Engineer: How can one small protein satisfy a surface that mixes exposed aromatic and aliphatic side chains with acids and arginines? The target is a SPDY domain containing protein from Streptomyces, and the binder has 93 residues.

Target sequence: MAGDDGVLAQQASATLTAAGWSCWTTARRTLVYVSPDALRGAEWVLPDVPLLLGGLPVAWEISARAEPDQALVAWTAYFTTGTPPEALSAFALALDARPDPAQGLDGPDSVVAALTAQGWQPDVDHPETTAWDTGLTSCFTLCALPELIEDQDPREGLAGWQAWAEPIAGQQHLWCATFSHSTPHDLVGAFAAALASPAPVKRRVLPEAAADQLTLVLPD

Starting binder: MKPESKFLRIYVELINGGFNSEDFFKELAILQLFEAVLLEHEDFLQSFLRKGGVDEDDIEEFEEELREYLEEKFGDDDFEIRLFIEIIKFPRN

Backbone model:
């Protein structure tokens, strides 16, 4: 079926295949892609029993490891159904082009800078870690665990990027993406830059009365 | 025959839909904690690649440890966790 899930899967698959990644079906009937150097992986994970994030099925899981024989990935990113295909493709292309896919070098400021260069607004209260699009419907934030866990667990200092579109605060997300704390910030920035970029051919001009509805879920 | 490359694919599923389904930030925090817990057990998980197989008794023990950790951190939530571990093999170029 050529729905949103089909377009997301098709564009990501086309991107990875064009880059020369190998593909096969797993025992769970998912599709796994591995880069030629065995350092980067992607999986179409929308099988019979979906993994959920924010109430939405995860569609893609993308990861990288430091060495080709290392058992564990260094980081993982999850992208739900509804994730803009061009942003996912930009992330995948940046990952493919990166010489060391696992080693982060930049700080989190590069993600906010990429967003603000495209007109997103830094959050009033957390301008170094959080940015919103001009319609206030989409957000990137560097989410740290201390706000949810009071114990002095050494793992509480970890923070990873989260991104979502939420047309009305507290209502169903249109999509979500999460990037583990070790995800290189420049890769998150590539996703952010593509997400923030206007779609020049397909952008509709909305009536002024409908401009506020960009923050609302439309029934269809 | 070319040498094979291998890596460990680990997939976690929260069967009860988690944490009063409307708690998006709690779900995000769990994914961050899951990564940290896996890193703490890297030597154990690496052993599956060396053995060339995944021992189901070891998976069940690890699932119980992960479940107990999450229950300690989030308290009153009832978790069922399913952990799938596969060795992914493919030929190198």
């Amino acid at each position: 079926m050529a729905g949103d899930d089909g377009v997301l899967a098709q564009q990501a698959s086309a991107t990875l295949t064009a880059a020369g990644w190998s593909c096969w079906t797993t025992a769970r009937r998912t599709l796994v892609y591995v880069s030629p150097d065995a350092l980067r992986g992607a999986e179409w994970v929308l099988p019979d029993v979906p993994l959920l994030l924010g109430g939405l099925p995860v569609a893609w899981e993308i990861s990288a490891r430091a060495e080709p024989d290392q058992a564990l990935v260094a980081w993982t990113a999850y992208f739900t159904t509804g994730t803009p295909p061009e942003a996912l493709s930009a992330f995948a292309l940046a990952l493919d082009a990166r010489p060391d896919p696992a080693q982060g070098l930049d700080g989190p400021d590069s993600v906010v800078a990429a967003l603000t260069a495209q007109g997103w607004q830094p959050d009033v209260d957390h301008p170094e870690t959080t940015a919103w699009d001009t319609g206030l419907t989409s957000c990137f934030t560097l989410c740290a665990l201390p706000e949810l866990i009071e114990d002095q667990d050494p793992r509480e200092g970890l923070a990873g990027w989260q991104a979502w579109a939420e047309p009305i605060a507290g209502q169903q997300h249109l999509w979500c993406a999460t990037f583990s704390h070790s995800t290189p910030h420049d890769l998150v920035g590539a996703f952010a830059a593509a997400l923030a970029s206007p779609a020049p051919v397909k952008r509709r001009v909305l009536p002024e009365a409908a401009a506020d509805q960009l923050t609302l879920v439309l029934p269809d | 025959m070319k040498p094979e490359s291998k890596f460990l694919r680990i997939y976690v599923e929260l069967i009860n839909g988690g944490f009063n389904s409307e708690d998006f930030f709690k779900e995000l925090a769990i994914l961050q904690l899951f990564e940290a817990v896996l890193l703490e057990h890297e030597d154990f998980l690496q052993s599956f690649l060396r053995k060339g197989g995944v021992d189901e008794d070891d998976i069940e023990e690890f699932e119980e440890e992960l479940r107990e950790y999450l229950e300690e951190k989030f308290g009153d939530d009832d978790f069922e966790i399913r952990l799938f571990i596969e060795i992914i093999k493919f030929p190198r170029n």

Analyst: It has to cover the oily patches while leaving polar groups a partner or access to water. Every structure and binding effect here is computed, not measured.

Engineer: Say we change valine 37 to isoleucine in the binder's first helix, where it grazes target Arg155. Gain, loss or no real change?

Analyst: No real change in predicted binding, so valine stays. Isoleucine finds no steady contact, and its extra carbon apparently adds little.

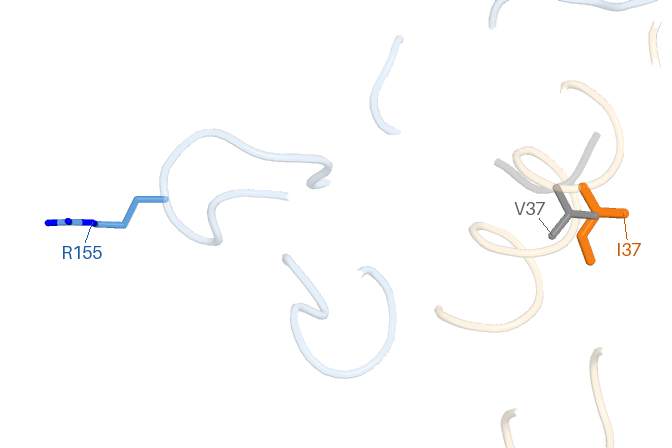
Valine 37 to isoleucine near target Arg155, with the old side chain gray, the new one orange and target residues blue. Throughout, dashed lines are the polar contacts of just the one model drawn; some don't hold up in repeat predictions, and the text doesn't count them.

Engineer: How would glutamate 35 to leucine change engagement? In the same helix, the glutamate hydrogen-bonds to target Ser180.

Analyst: It weakens predicted engagement, leaving no reliable bound arrangement. Leucine's side chain cannot hydrogen-bond, which probably explains the loss.

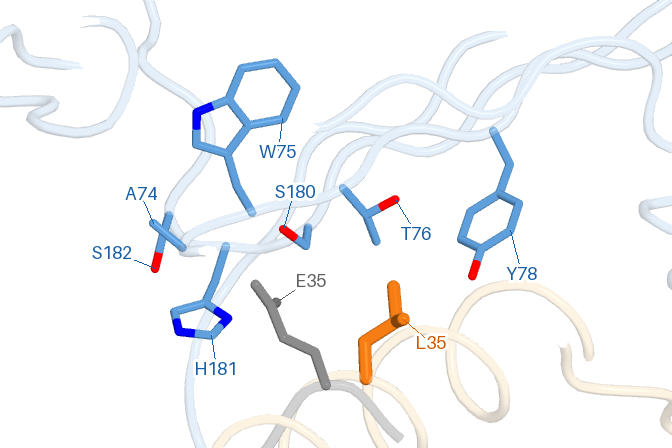
Glutamate 35 to leucine near target Thr76, Tyr78 and Ser180.

Engineer: On the binder's first strand, Arg9 forms salt bridges with target Glu43 and Glu61, close to target Arg28. True or false: arginine 9 to lysine loosens predicted binding.

Analyst: True, and the binder's placement becomes uncertain. Keeping the positive charge is not enough, though the contacts don't show why.

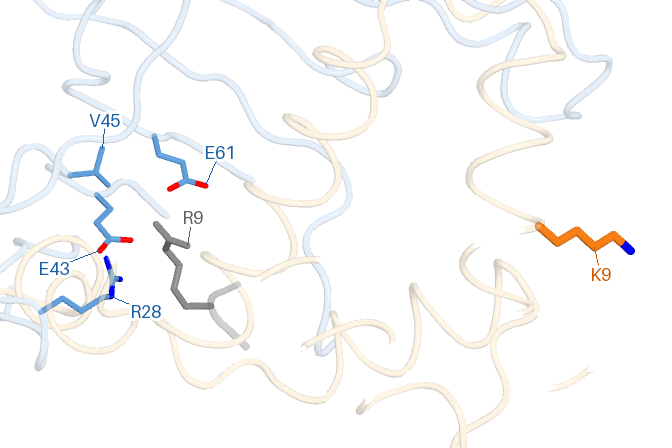
Arginine 9 to lysine, laid onto the earlier pose, near target Arg28, Glu43 and Glu61.

Engineer: Does glutamate 27 to lysine with leucine 33 to alanine improve or worsen binding? These helix residues respectively hydrogen-bond to target Gly54's backbone and rest against target Leu145.

Analyst: The pair worsens predicted binding, with no dependable docking. Either reversing the charge or shrinking the hydrophobic side chain could be responsible.

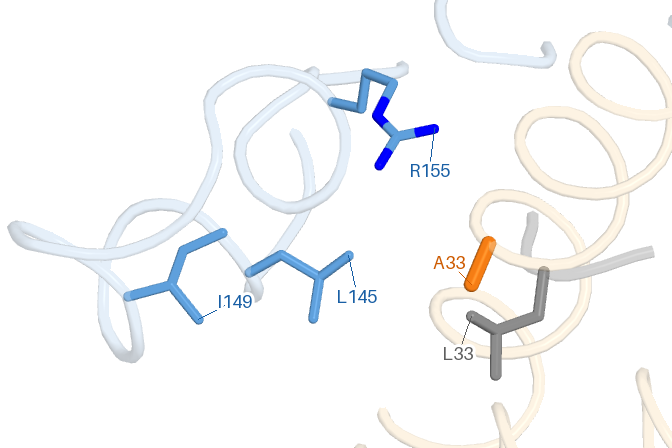
Leucine 33 to alanine near target Leu145, Ile149 and Arg155.

Engineer: Will glutamine 32 to valine strengthen engagement? The glutamine brushes target Leu145, Gln162 and their neighbours.

Analyst: No, predicted engagement weakens and the complex is poorly defined. Valine is shorter and branches next to the backbone, which may suit this helical position poorly.

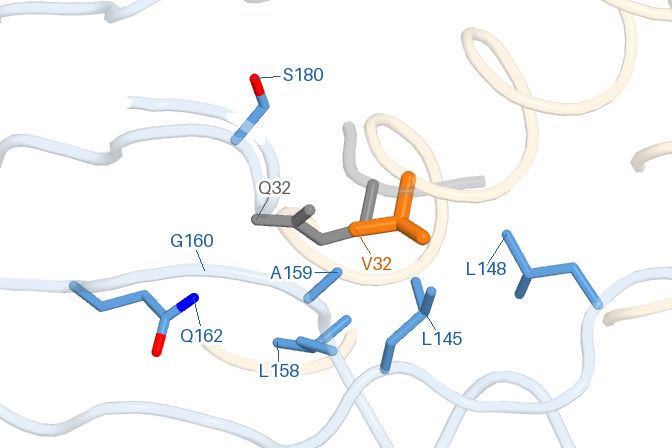
Glutamine 32 to valine near target Leu145, Gly160 and Gln162.

Engineer: Suppose we change glutamate 13 to threonine on the first strand, where it just reaches target Pro50. Gain, loss or no real change?

Analyst: A predicted gain, making this the best design so far. Threonine has no steady target contact, so the interface doesn't explain it. Its preference for strands may help.

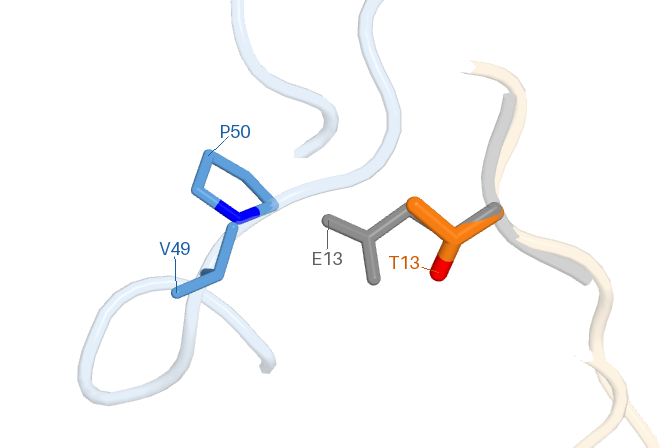
Glutamate 13 to threonine near target Val49 and Pro50.

Engineer: What would arginine 9 to glycine do, given arginine's salt bridges to target Glu43 and Glu61?

Analyst: It leaves predicted engagement about unchanged and isn't kept. Glycine makes no steady contact, so those bridges look dispensable, and the earlier lysine result remains unexplained.

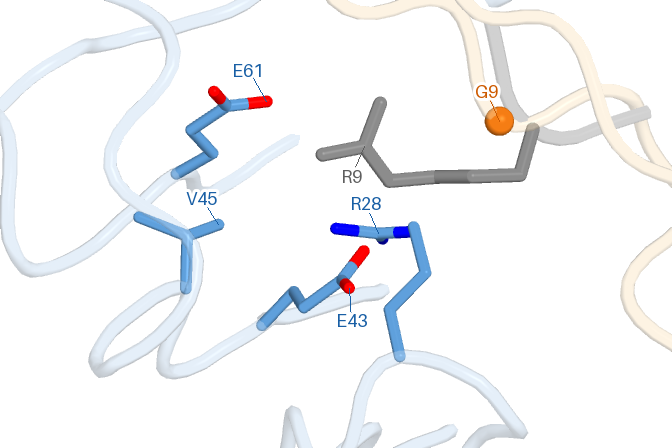
Arginine 9 to glycine near target Arg28, Glu43 and Glu61.

Engineer: Binder Phe7 lies against target Arg65, while binder Glu27 touches target Leu53 and bonds to Gly54. True or false: phenylalanine 7 to leucine with glutamate 27 to lysine loosens predicted binding.

Analyst: True, by a lot, and no convincing complex emerges. Lys27 has now appeared in two losses, but never alone, so losing the aromatic ring may also matter.

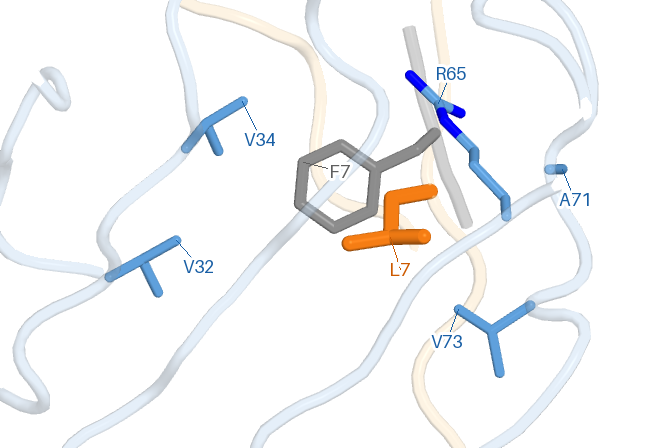
Phenylalanine 7 to leucine near target Val34, Arg65 and Val73.

Engineer: The next trial combines arginine 9 to aspartate, glutamine 32 to leucine, leucine 45 to phenylalanine and phenylalanine 74 to tyrosine. In order, the originals pair with target Glu43 and Glu61, contact Leu145, skim Ala71 and Leu72, and graze Leu148. Better or worse?

Analyst: Predicted binding is far worse, with no reliable placement. Aspartate facing two glutamates could be repelled, but no substitution is isolated.

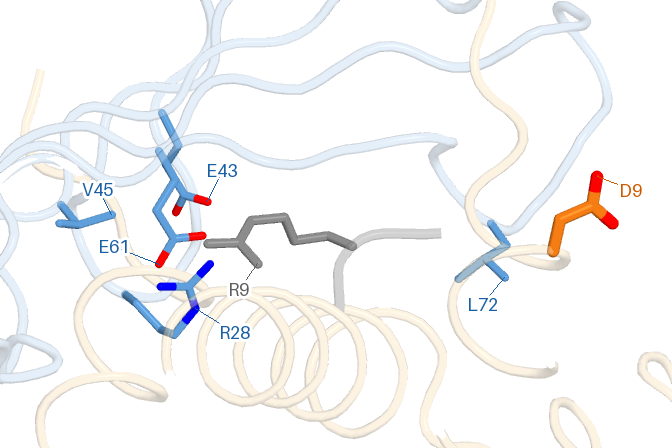
Arginine 9 to aspartate, laid onto the earlier pose, near target Arg28, Glu43 and Glu61.

Engineer: Take lysine 6 to arginine, phenylalanine 25 to tyrosine, glutamate 40 to aspartate and phenylalanine 90 to leucine. In order, the originals bond through the backbone to target Arg65, brush Trp164, pair with Arg155, and cover Trp24, Val34 and Ala38. Will engagement strengthen?

Analyst: No, it is predicted to be much weaker, and the docking is uncertain. Shorter side chains at 40 and 90 might lose reach, though any of the four could contribute.

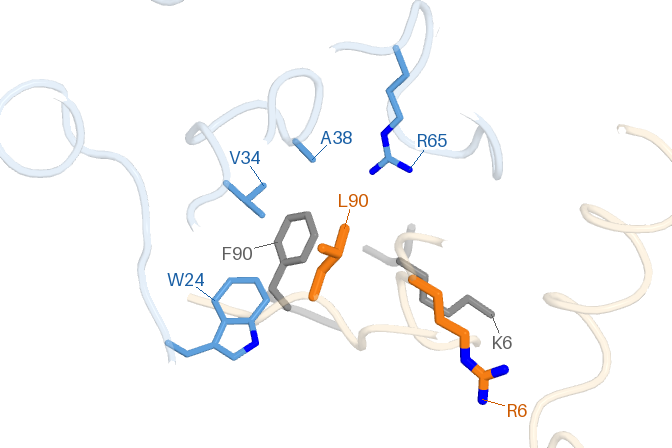
Phenylalanine 90 to leucine and lysine 6 to arginine near target Trp24, Val34, Ala38 and Arg65.

Engineer: Say we change leucine 28 to valine, where the helix meets target Gln162 and Thr178. Gain, loss or no real change?

Analyst: A predicted gain, and it carries forward. Valine contacts target Leu145 and Gln162, and binder Phe24 also reaches Gln162, although binder Tyr69 loses its bonds to target Asp153 and Arg155. The smaller side chain may let the helix settle better.

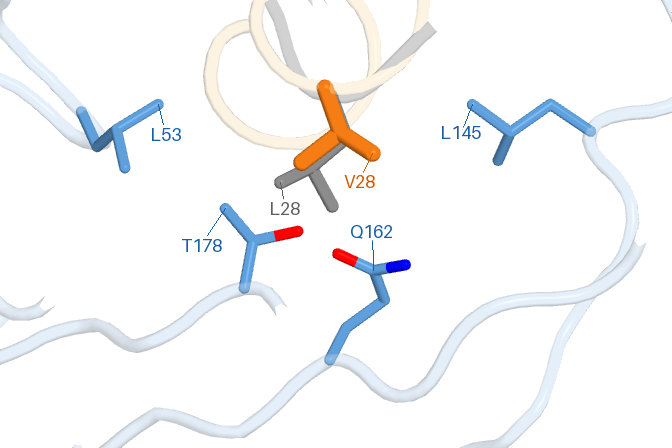
Leucine 28 to valine near target Leu53, Leu145, Gln162 and Thr178.

Engineer: How would glutamate 86 to lysine affect engagement? On the binder's second strand, the glutamate forms a salt bridge with target Arg28.

Analyst: It weakens predicted engagement. Lysine pairs with target Glu43 instead, and binder Tyr11 loses its packing there. A positive charge near target Arg28 may cost more than the new bridge returns.

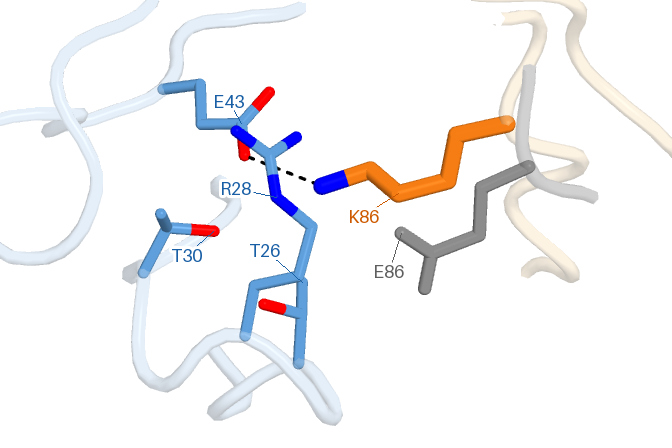
Glutamate 86 to lysine near target Arg28 and Glu43.

Engineer: Binder Ala36 lightly touches target Arg155. True or false: alanine 36 to proline loosens predicted binding.

Analyst: True, greatly. Proline makes no steady contact, and distant binder residues Tyr11 and Leu14 lose packing. Lacking a backbone NH, proline probably distorts the helix.

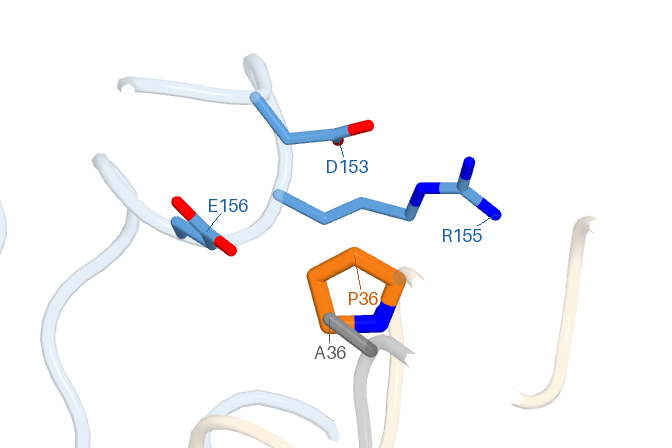
Alanine 36 to proline near target Asp153, Arg155 and Glu156.

Engineer: Does proline 3 to lysine with leucine 49 to phenylalanine help or hurt? The proline is in a loop without steady target contact, and the leucine rests on target Ala71.

Analyst: The pair improves predicted binding and joins the best design so far. Phe49 spreads across target Asp69, Gln70 and Ala71, while Lys3 stays free. The broader ring is a plausible cause, but the two aren't separated.

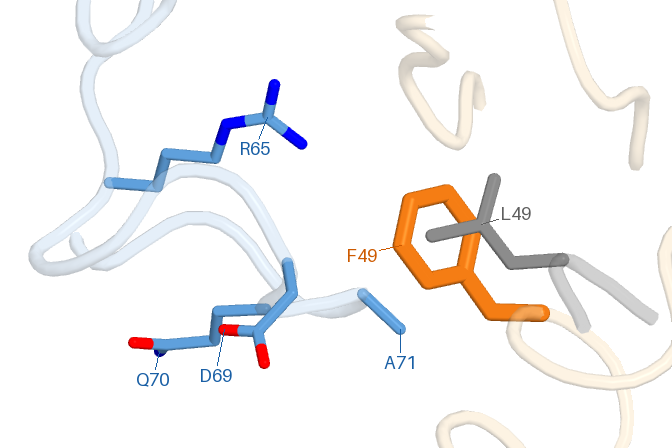
Leucine 49 to phenylalanine near target Asp69, Gln70 and Ala71.

Engineer: Will arginine 9 to leucine, replacing the bridges to target Glu43 and Glu61, strengthen engagement?

Analyst: No, predicted engagement is similar, so arginine stays. Leucine packs against target Val32. Together with glycine, this suggests the position needs no charge.

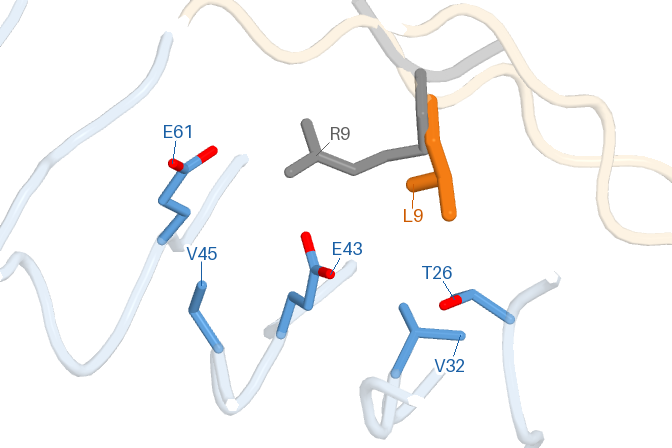
Arginine 9 to leucine near target Val32, Glu43 and Glu61.

Engineer: Suppose we change leucine 8 to lysine, where the first strand sits against target Ala71. Gain, loss or no real change?

Analyst: A predicted loss. Lys8 takes over binder Lys6's backbone bond to target Arg65, binder Ile10 moves onto Ala71, and binder Arg9 loses target Glu61. The strand seems to slip, perhaps because lysine suits that nonpolar contact poorly.

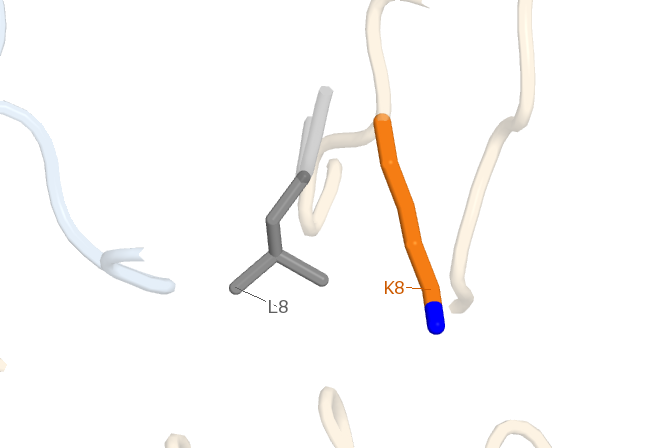
Leucine 8 to lysine, with the old binder laid onto the new pose and no target residue close enough to draw.

Engineer: What would lysine 6 to methionine with phenylalanine 25 to glutamine do? The lysine's backbone bonds to target Arg65, and the phenylalanine packs against target Leu145 and Trp164.

Analyst: They weaken predicted engagement. Met6 keeps the backbone bond, while Gln25 only skims target Gln162. Lost aromatic packing is the likelier cause, though it isn't isolated.

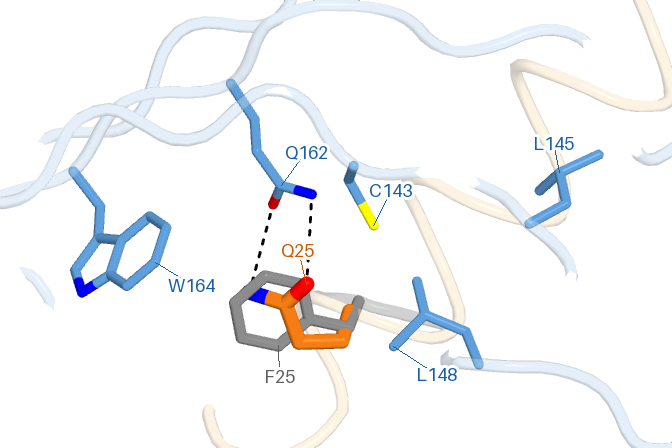
Phenylalanine 25 to glutamine near target Leu145, Gln162 and Trp164.

Engineer: Consider phenylalanine 7 to tryptophan, phenylalanine 24 to arginine, leucine 45 to phenylalanine and isoleucine 88 to leucine. Binder Phe7 contacts target Gly41, Arg65 and Val73, and binder Phe24 fills a patch including Leu53, Gln162, Trp164, His173 and Cys176. Binder Leu45 grazes target Ala71 and Leu72, and binder Ile88 grazes Trp24, Val32 and Glu43. True or false: predicted binding loosens.

Analyst: False, it is predicted to tighten, and all four are kept. Trp7 extends to target Leu39 and Arg40. Arg24 hydrogen-bonds to target Gln162 and His173 while packing against Trp164 and Cys176. Phe45 settles on target Leu72, and Leu88 on target Trp24 and Val32. Fuller packing and new hydrogen bonds may both help, but none earns individual credit.

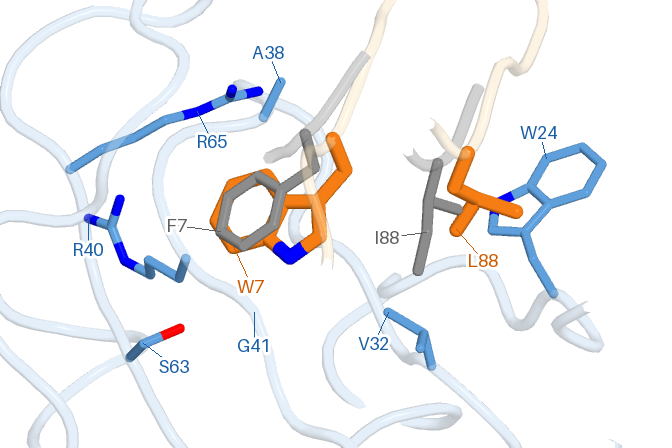
Phenylalanine 7 to tryptophan and isoleucine 88 to leucine near target Trp24, Val32, Arg40 and Arg65.

Engineer: Which design is best overall?

Analyst: That last one, with a confidently modelled interface and far better predicted binding than the start. It carries Lys3, Trp7, Thr13, Arg24, Val28, Phe45, Phe49 and Leu88.

Final binder: MKKESKWLRIYVTLINGGFNSEDRFKEVAILQLFEAVLLEHEDFFQSFFRKGGVDEDDIEEFEEELREYLEEKFGDDDFEIRLFIEILKFPRN

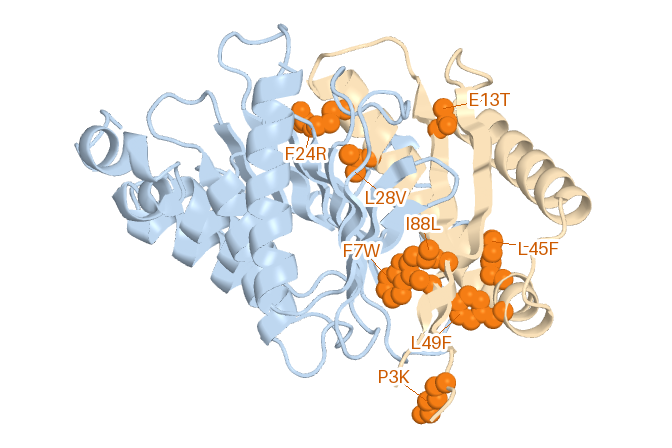
The final complex, with the target pale blue, the binder pale orange and side chains that differ from the start as orange spheres.

Engineer: What does this target want from a binder?

Analyst: On the binder's strands, the predictions favor a nonpolar residue at 8 against target Ala71, an acid at 86 near target Arg28, and threonine over glutamate at 13. Along the first helix, they favor compact valine at 28, glutamine over valine at 32, and a hydrogen-bonding glutamate at 35 for target Ser180.

Combined substitutions give less certain support for aromatics at binder positions 7, 25, 45, 49 and 90, leucine at 88, acids at 27 and 40, and arginine at 24, which offers both packing and hydrogen bonds.

Binder position 9 tolerates glycine or leucine despite losing its salt bridges. The predictions argue against lysine at 8, 9 or 86, leucine at 35, and especially proline within the helix at 36.